# A nanobody against small nuclear ribonucleoprotein G

The target was small nuclear ribonucleoprotein G from Amniota: MSKAHPPELKKFMDKKLSLKLNGGRHVQGILRGFDPFMNLVIDECVEMAPGGQQNNIGMVVIRGNSIIMLEALERV

The starting nanobody, numbered sequentially along its chain, was: QLQLVESGGGLVQAGGSMRLSCAASGTISDYLMGWHRQAPGKQRELVAKIFGEFIKYDDSVKGRFTISRDNTKNTVYLQMNSLKVEDTAVYYCAAGEYDSGVETYWGQGTQVTVSS

In silico complex, binder last:
């Protein structure tokens, strides 16, 4: 079960987020949608690769149980 | 393994309408479904994506194209109105898995030709 705060997700709509995922993966992007299971539609998604490389992914759905930590990168 | 088969393409006059269908071999509700197109000599480009209630369109088709889905039929649709010659392309259905920015499954494509 990911650390889910459904009321907080609504206030993060259209805000840039940083997500820590399973397997040590880190992505950043703009929240465009979510469902009750914390599956997130992230646009302009960039994966922060080891060694400082940033890979543009575009639009992706992040599965809720892959999310370890979620943080807004701008004031909500 | 999800298999995708597009249908509904063909020849249409500019200003006309056409509806494409994408039949999937299994449940589509957990995929980021979408339509892409590739004109001769050009790179494949996004047309539209859908996941749950979320929908995104490329700016070039916004207001003219509508993506939709029927989960009970495992089918995704693209309604194309006000077609232009520039819309001529092979249209591909695609499905992206969770946590991936790369579409994993692609159909074989259906040709859409818009004549003036």
């Amino acid at each position: 079960m990911s650390k889910a705060h459904p009321p907080e997700l609504k206030k993060f709509m259209d805000k840039k987020l940083s997500l820590k995922l399973n397997g040590g993966r880190h992505v950043q992007g703009i929240l465009r949608g979510f469902d009750p299971f914390m599956n997130l539609v992230i646009d302009e998604c960039v994966e922060m690769a080891p060694g400082g490389q940033q890979n543009n992914i575009g639009m992706v759905v992040i599965r809720g149980n892959s999310i370890i930590m979620l943080e807004a990168l701008e004031r909500v | 393994q999800l298999q995708l088969v597009e249908s509904g393409g063909g020849l249409v006059q500019a200003g006309g309408s056409m509806r494409l269908s994408c039949a999937a071999s299994g449940t589509i509700s957990d995929y980021l479904m979408g339509w892409h197109r590739q004109a001769p000599g050009k790179q494949r480009e996004l047309v539209a994506k859908i996941f749950g209630e979320f929908i995104k369109y490329d700016d070039s088709v916004k207001g003219r194209f509508t993506i939709s889905r029927d989960n009970t039929k495992n089918t995704v649709y693209l309604q194309m109105n006000s077609l232009k010659v520039e819309d001529t392309a092979v249209y591909y259905c695609a499905a992206g898995e969770y946590d991936s920015g790369v579409e994993t499954y692609w159909g074989q494509g259906t040709q859409v030709t818009v004549s003036s």

All structures and binding effects described here came from computational prediction rather than experiment.

## The loops around target M59 and V61

The first step, K49F in the binder's CDR2, made the modelled interface deteriorate sharply. K49 had only grazed target M59, yet with phenylalanine there the nanobody could not be placed reliably. A rigid ring may have fitted poorly where a flexible lysine had sat, but so light a contact explained little.

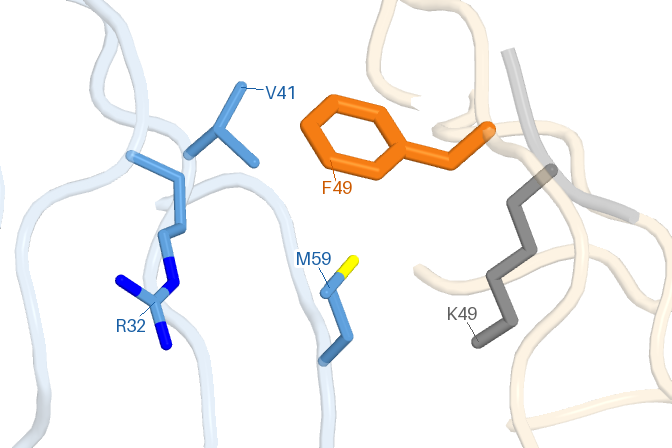
Binder K49F beside target R32, V41 and M59, with the old side chain gray, the new one orange and target residues blue. Only one of the repeated predictions is pictured each time, with dashes for its possible hydrogen bonds; the text counts only contacts that most of the models share.

L32N, in CDR1, was expected to reduce affinity relative to the starting design, which remained the current lead. L32 had rested on target M59 and V61, whereas the variant had no dependable binding pose. Asparagine is close to leucine in size, so its polar amide was probably a poor match for these hydrophobic neighbours.

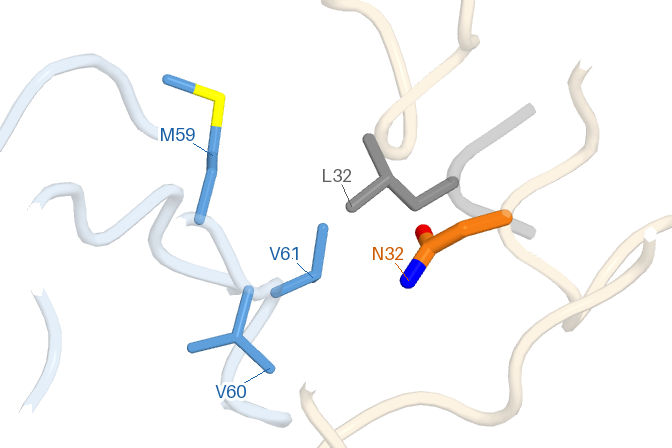
Binder L32N with target M59, V60 and V61.

The CDR3 pair Y98W+G101I was far inferior by the score. Y98 had lain against target N39, V61 and R63, while G101 had skimmed target I57, M59 and V60. Both substitutions added bulk and the docking became uncertain, but neither could be blamed individually.

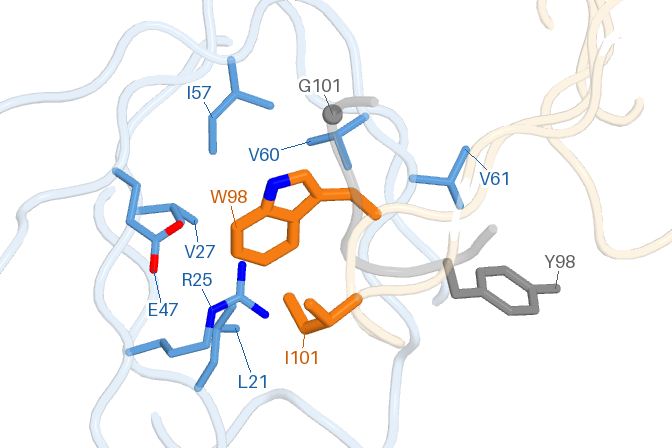
Binder Y98W+G101I, laid onto the earlier design's pose, with target residues including I57, V60 and V61.

With F51M in CDR2, the modelled interaction got much weaker. The F51 ring had covered target N39, V41 and V61, and no convincing complex emerged without it. Methionine kept the hydrophobic character, suggesting that the broad, flat shape of phenylalanine also mattered.

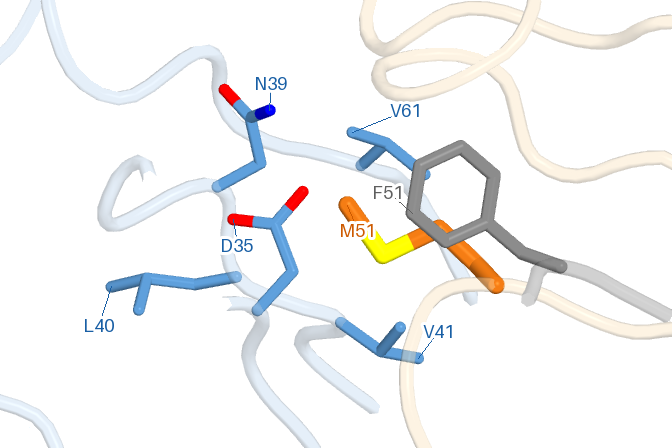
Binder F51M among target D35, N39, L40, V41 and V61.

S100F, in CDR3, was inferior to the current lead by the score. Serine had made only glancing contact with target V60. A larger hydrophobic side chain might in principle have extended that contact, but the model no longer settled on a pose.

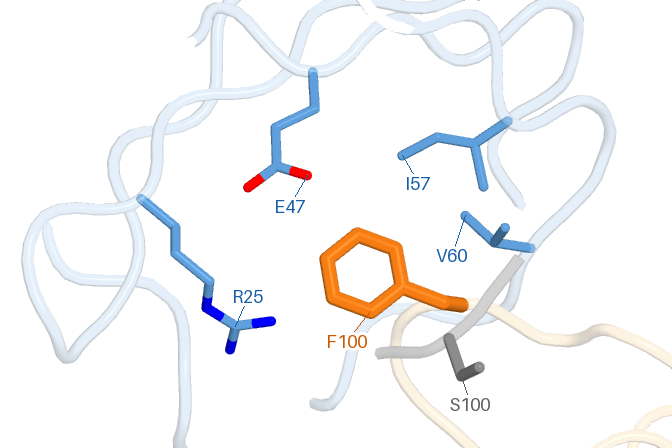
Binder S100F near target R25, E47, I57 and V60.

Back in CDR1, L32R was expected to reduce affinity greatly. The leucine's packing against target M59 and V61 again gave way to an uncertain placement. Burying a charge is costly, and together with L32N this result suggested that the patch tolerated polar groups poorly.

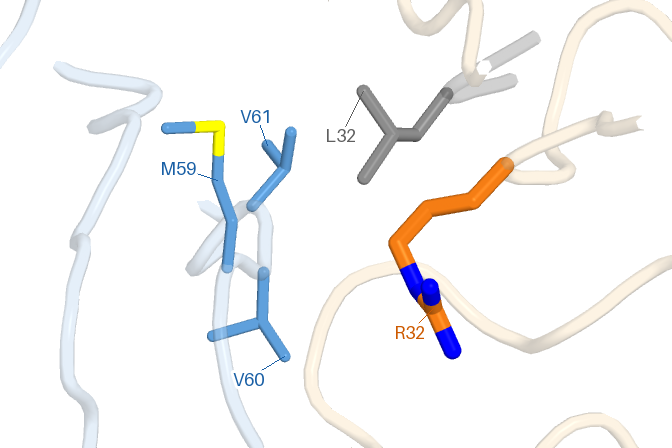
Binder L32R facing target M59, V60 and V61.

## The CDR2 rings and the CDR3 side chains

F54L, in CDR2, made the modelled interaction weaker. F54 had touched target R32, V41 and M59; leucine kept the first two and reached target G33, but lost M59. Binder K49 gained a hydrogen bond to the backbone of target M59, which apparently did not make up for the missing ring.

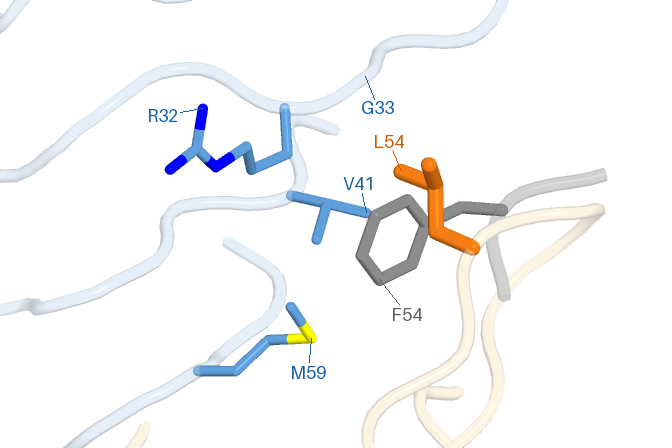
Binder F54L with target R32, G33, V41 and M59.

The modelled interface deteriorated severely with K49I+D99E. K49 had merely brushed target M59, but D99 in CDR3 had formed a backbone-to-backbone hydrogen bond with target V61, with further hydrogen bonds to the backbone of target R63 and to target S66. The variant lacked a reliable pose. The longer glutamate may have disturbed this network, although its effect could not be separated from that of K49I.

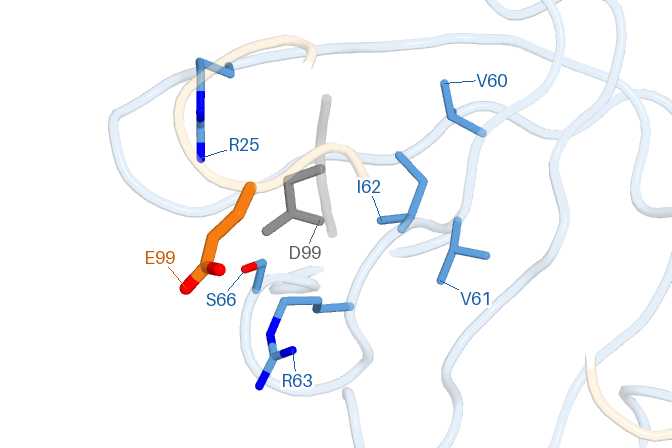
Binder D99E beside target residues including V61, R63 and S66.

V102E, in CDR3, was expected to enhance affinity, and this variant became the current lead. Neither valine nor glutamate touched the target consistently, and the salt bridge between binder K56 and target D43 disappeared. The contacts therefore did not explain the gain.

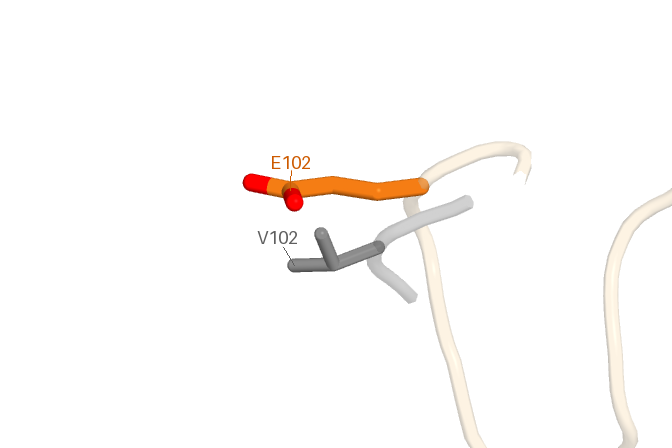
Binder V102E, with no target residue close enough to be drawn.

Added to the V102E design, F51L was far inferior by the score. The ring's contacts with target N39, V41 and V61 gave way to an unsettled pose. Leucine, like methionine before it, is hydrophobic but not aromatic, which strengthened the inference that this surface favored a flat ring.

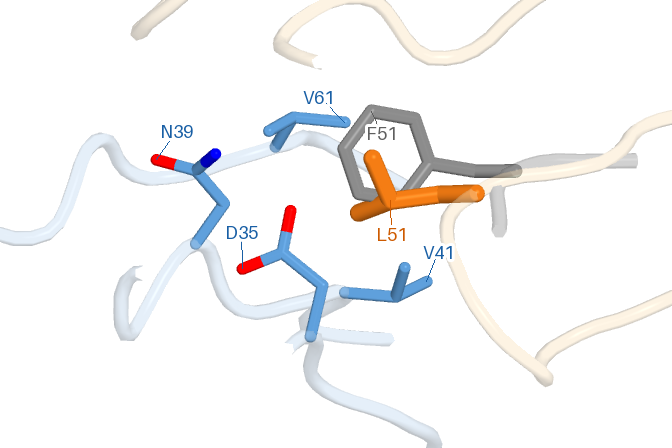
Binder F51L with target D35, N39, V41 and V61.

F54Y+Y98W made the modelled interaction much weaker. In the current lead, F54 lay against target R32, V41 and M59, while Y98 hydrogen-bonded to target N39 and packed against it, V61 and R63. The variant could not be docked with confidence. Both designs containing W98 had now fared badly, but each carried a second substitution, so tryptophan remained only a suspect.

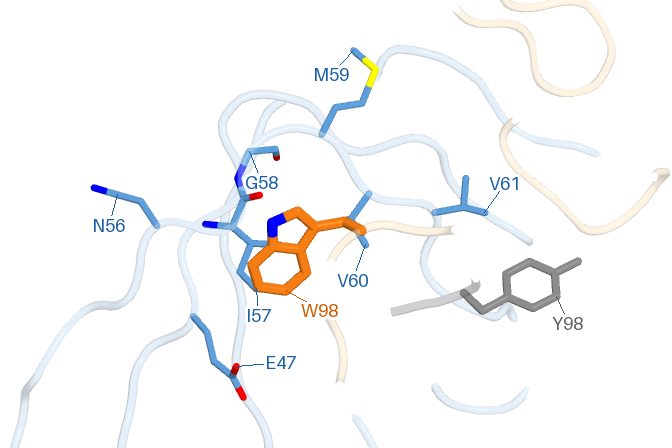
Binder Y98W, laid onto the earlier design's pose, with target residues including I57, M59, V60 and V61.

## The base of CDR3 and the CDR1 contact

With G96T, near the start of CDR3, the modelled interface improved, and the substitution joined V102E in the current lead. Position 96 had no persistent target contact before or after, and binder D99 lost its hydrogen bond to the backbone of target R63. Threonine may have helped by restricting a flexible loop, but the contacts themselves offered no explanation.

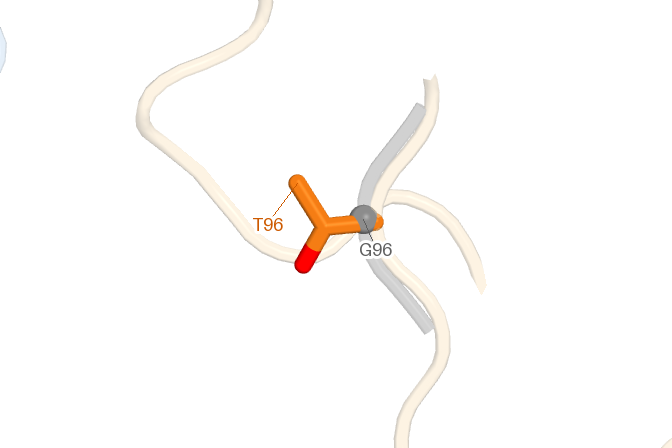
Binder G96T, with no target residue near enough to appear.

L32F was expected to reduce affinity substantially. Phenylalanine kept the leucine's contacts with target M59 and V61 and added target V41 and V60, while binder D99 regained its bond to the backbone of target R63. Wider contact thus did not mean a better fit. Perhaps the ring crowded a site that suited a moderately sized hydrophobic side chain.

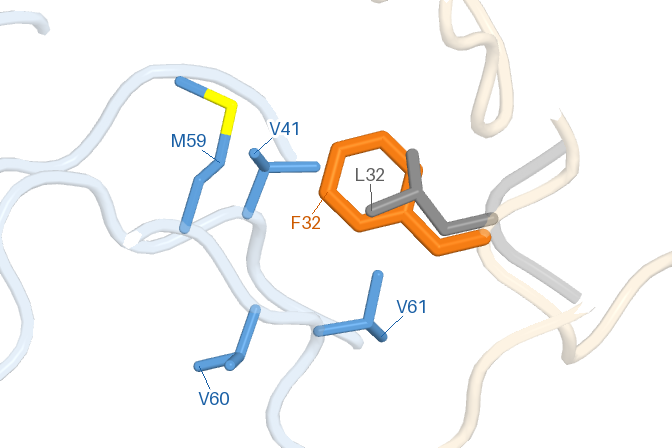
Binder L32F against target V41, M59, V60 and V61.

## The side chains facing target N39 and R32

The next step, Y98S, caused the modelled interface to deteriorate markedly. Serine still touched target V61 and R63 but gave up the tyrosine's hydrogen bond and packing with target N39. Binder L32 also lost contact with target V61, suggesting that the side chain at 98 helped organize the neighbouring packing.

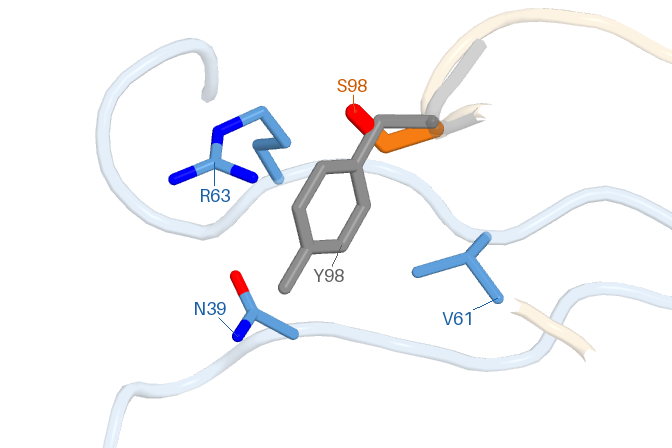
Binder Y98S with target N39, V61 and R63.

F54D was far inferior to the current lead by the score. The ring had spanned target R32, V41 and M59, and its replacement left no trustworthy pose. Although aspartate might have paired with the arginine, this site seemed to favor nonpolar surface, consistent with the milder setback from leucine.

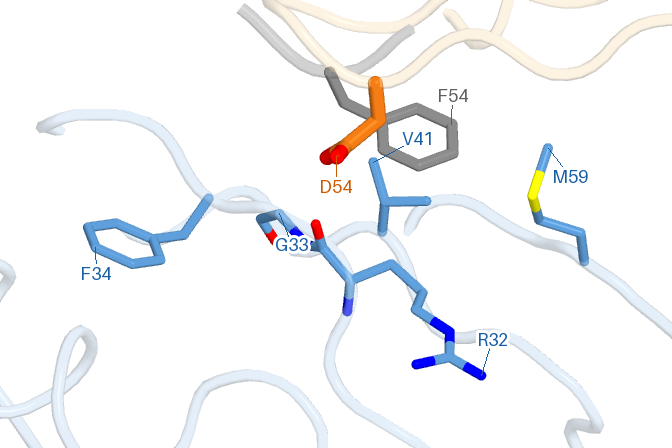
Binder F54D near target R32, G33, F34, V41 and M59.

With Y98N, the modelled interaction became much weaker. Like serine, asparagine touched target V61 and R63 but lost target N39, and binder L32 again parted from target V61. Binder D99 gained packing against target R63 and hydrogen bonds to its backbone and to target S66. These additions apparently could not offset a small, polar residue at 98.

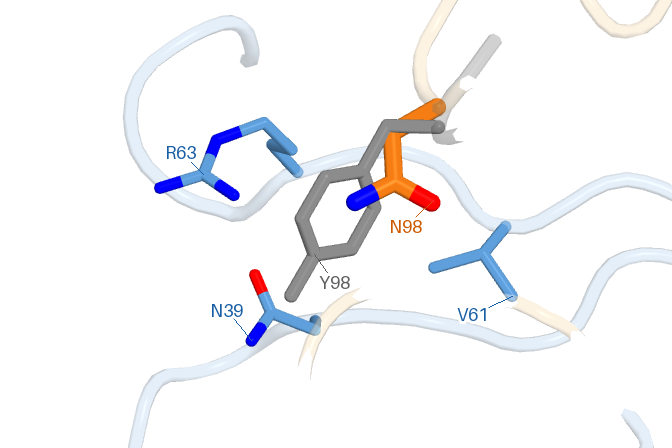
Binder Y98N beside target N39, V61 and R63.

G52S+Y98L was superior by the score, and both substitutions were carried forward. In CDR2, S52 met target D35, where glycine had made no lasting contact. L98 kept target V61 and R63 but lost N39, while binder D99 gained a salt bridge to target R63 and a hydrogen bond to its backbone. The tyrosine's bond to target N39 was therefore dispensable in this combination. Leucine may have preserved hydrophobic packing that serine and asparagine could not, though neither substitution was tested alone.

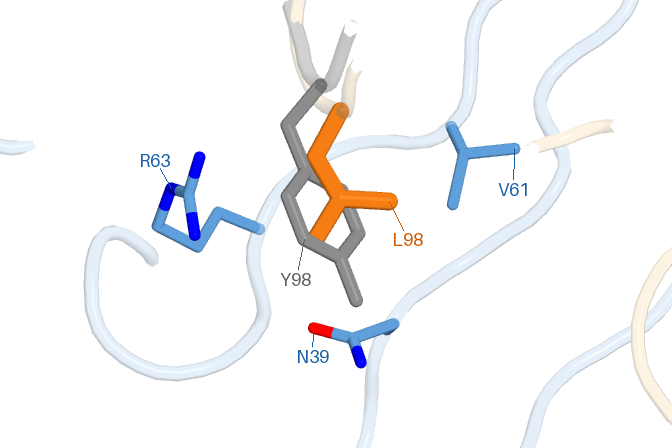
Binder Y98L with target N39, V61 and R63.

## The interface as a whole

The best design, G52S+G96T+Y98L+V102E, was far superior to the starting nanobody by the score and had a confidently predicted interface: QLQLVESGGGLVQAGGSMRLSCAASGTISDYLMGWHRQAPGKQRELVAKIFSEFIKYDDSVKGRFTISRDNTKNTVYLQMNSLKVEDTAVYYCAATELDSGEETYWGQGTQVTVSS

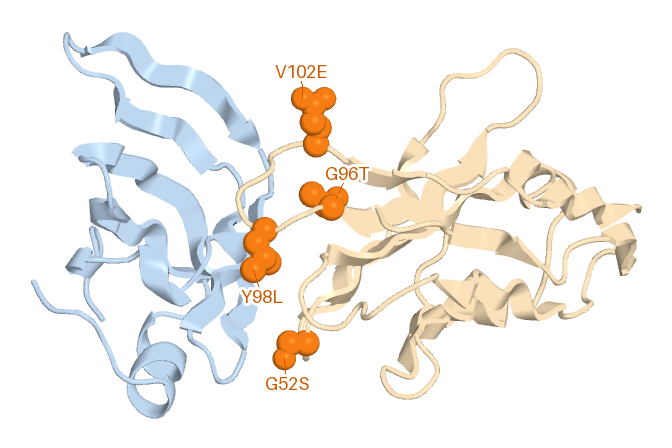
The whole final complex, with the target pale blue, the binder pale orange and side chains that differ from the start as orange spheres.

The predictions favored a binder that covered target V41, M59 and V61 with hydrophobic side chains of particular shapes: leucine at binder position 32 and phenylalanine at 51 and 54. Position 98 needed a sizeable, largely nonpolar side chain against target V61 and R63, either tyrosine or, better, leucine accompanied by S52 against target D35. Binder D99 supplied the polar contacts, pairing with the target backbone at V61 and R63 and forming a salt bridge with R63. Binder T96 and E102 were favored without consistently touching the target.

The predictions disfavored polar, charged or aromatic replacements at binder position 32, loss of the ring at 51 or 54, small polar residues at 98, and phenylalanine at the lightly engaged positions 49 and 100.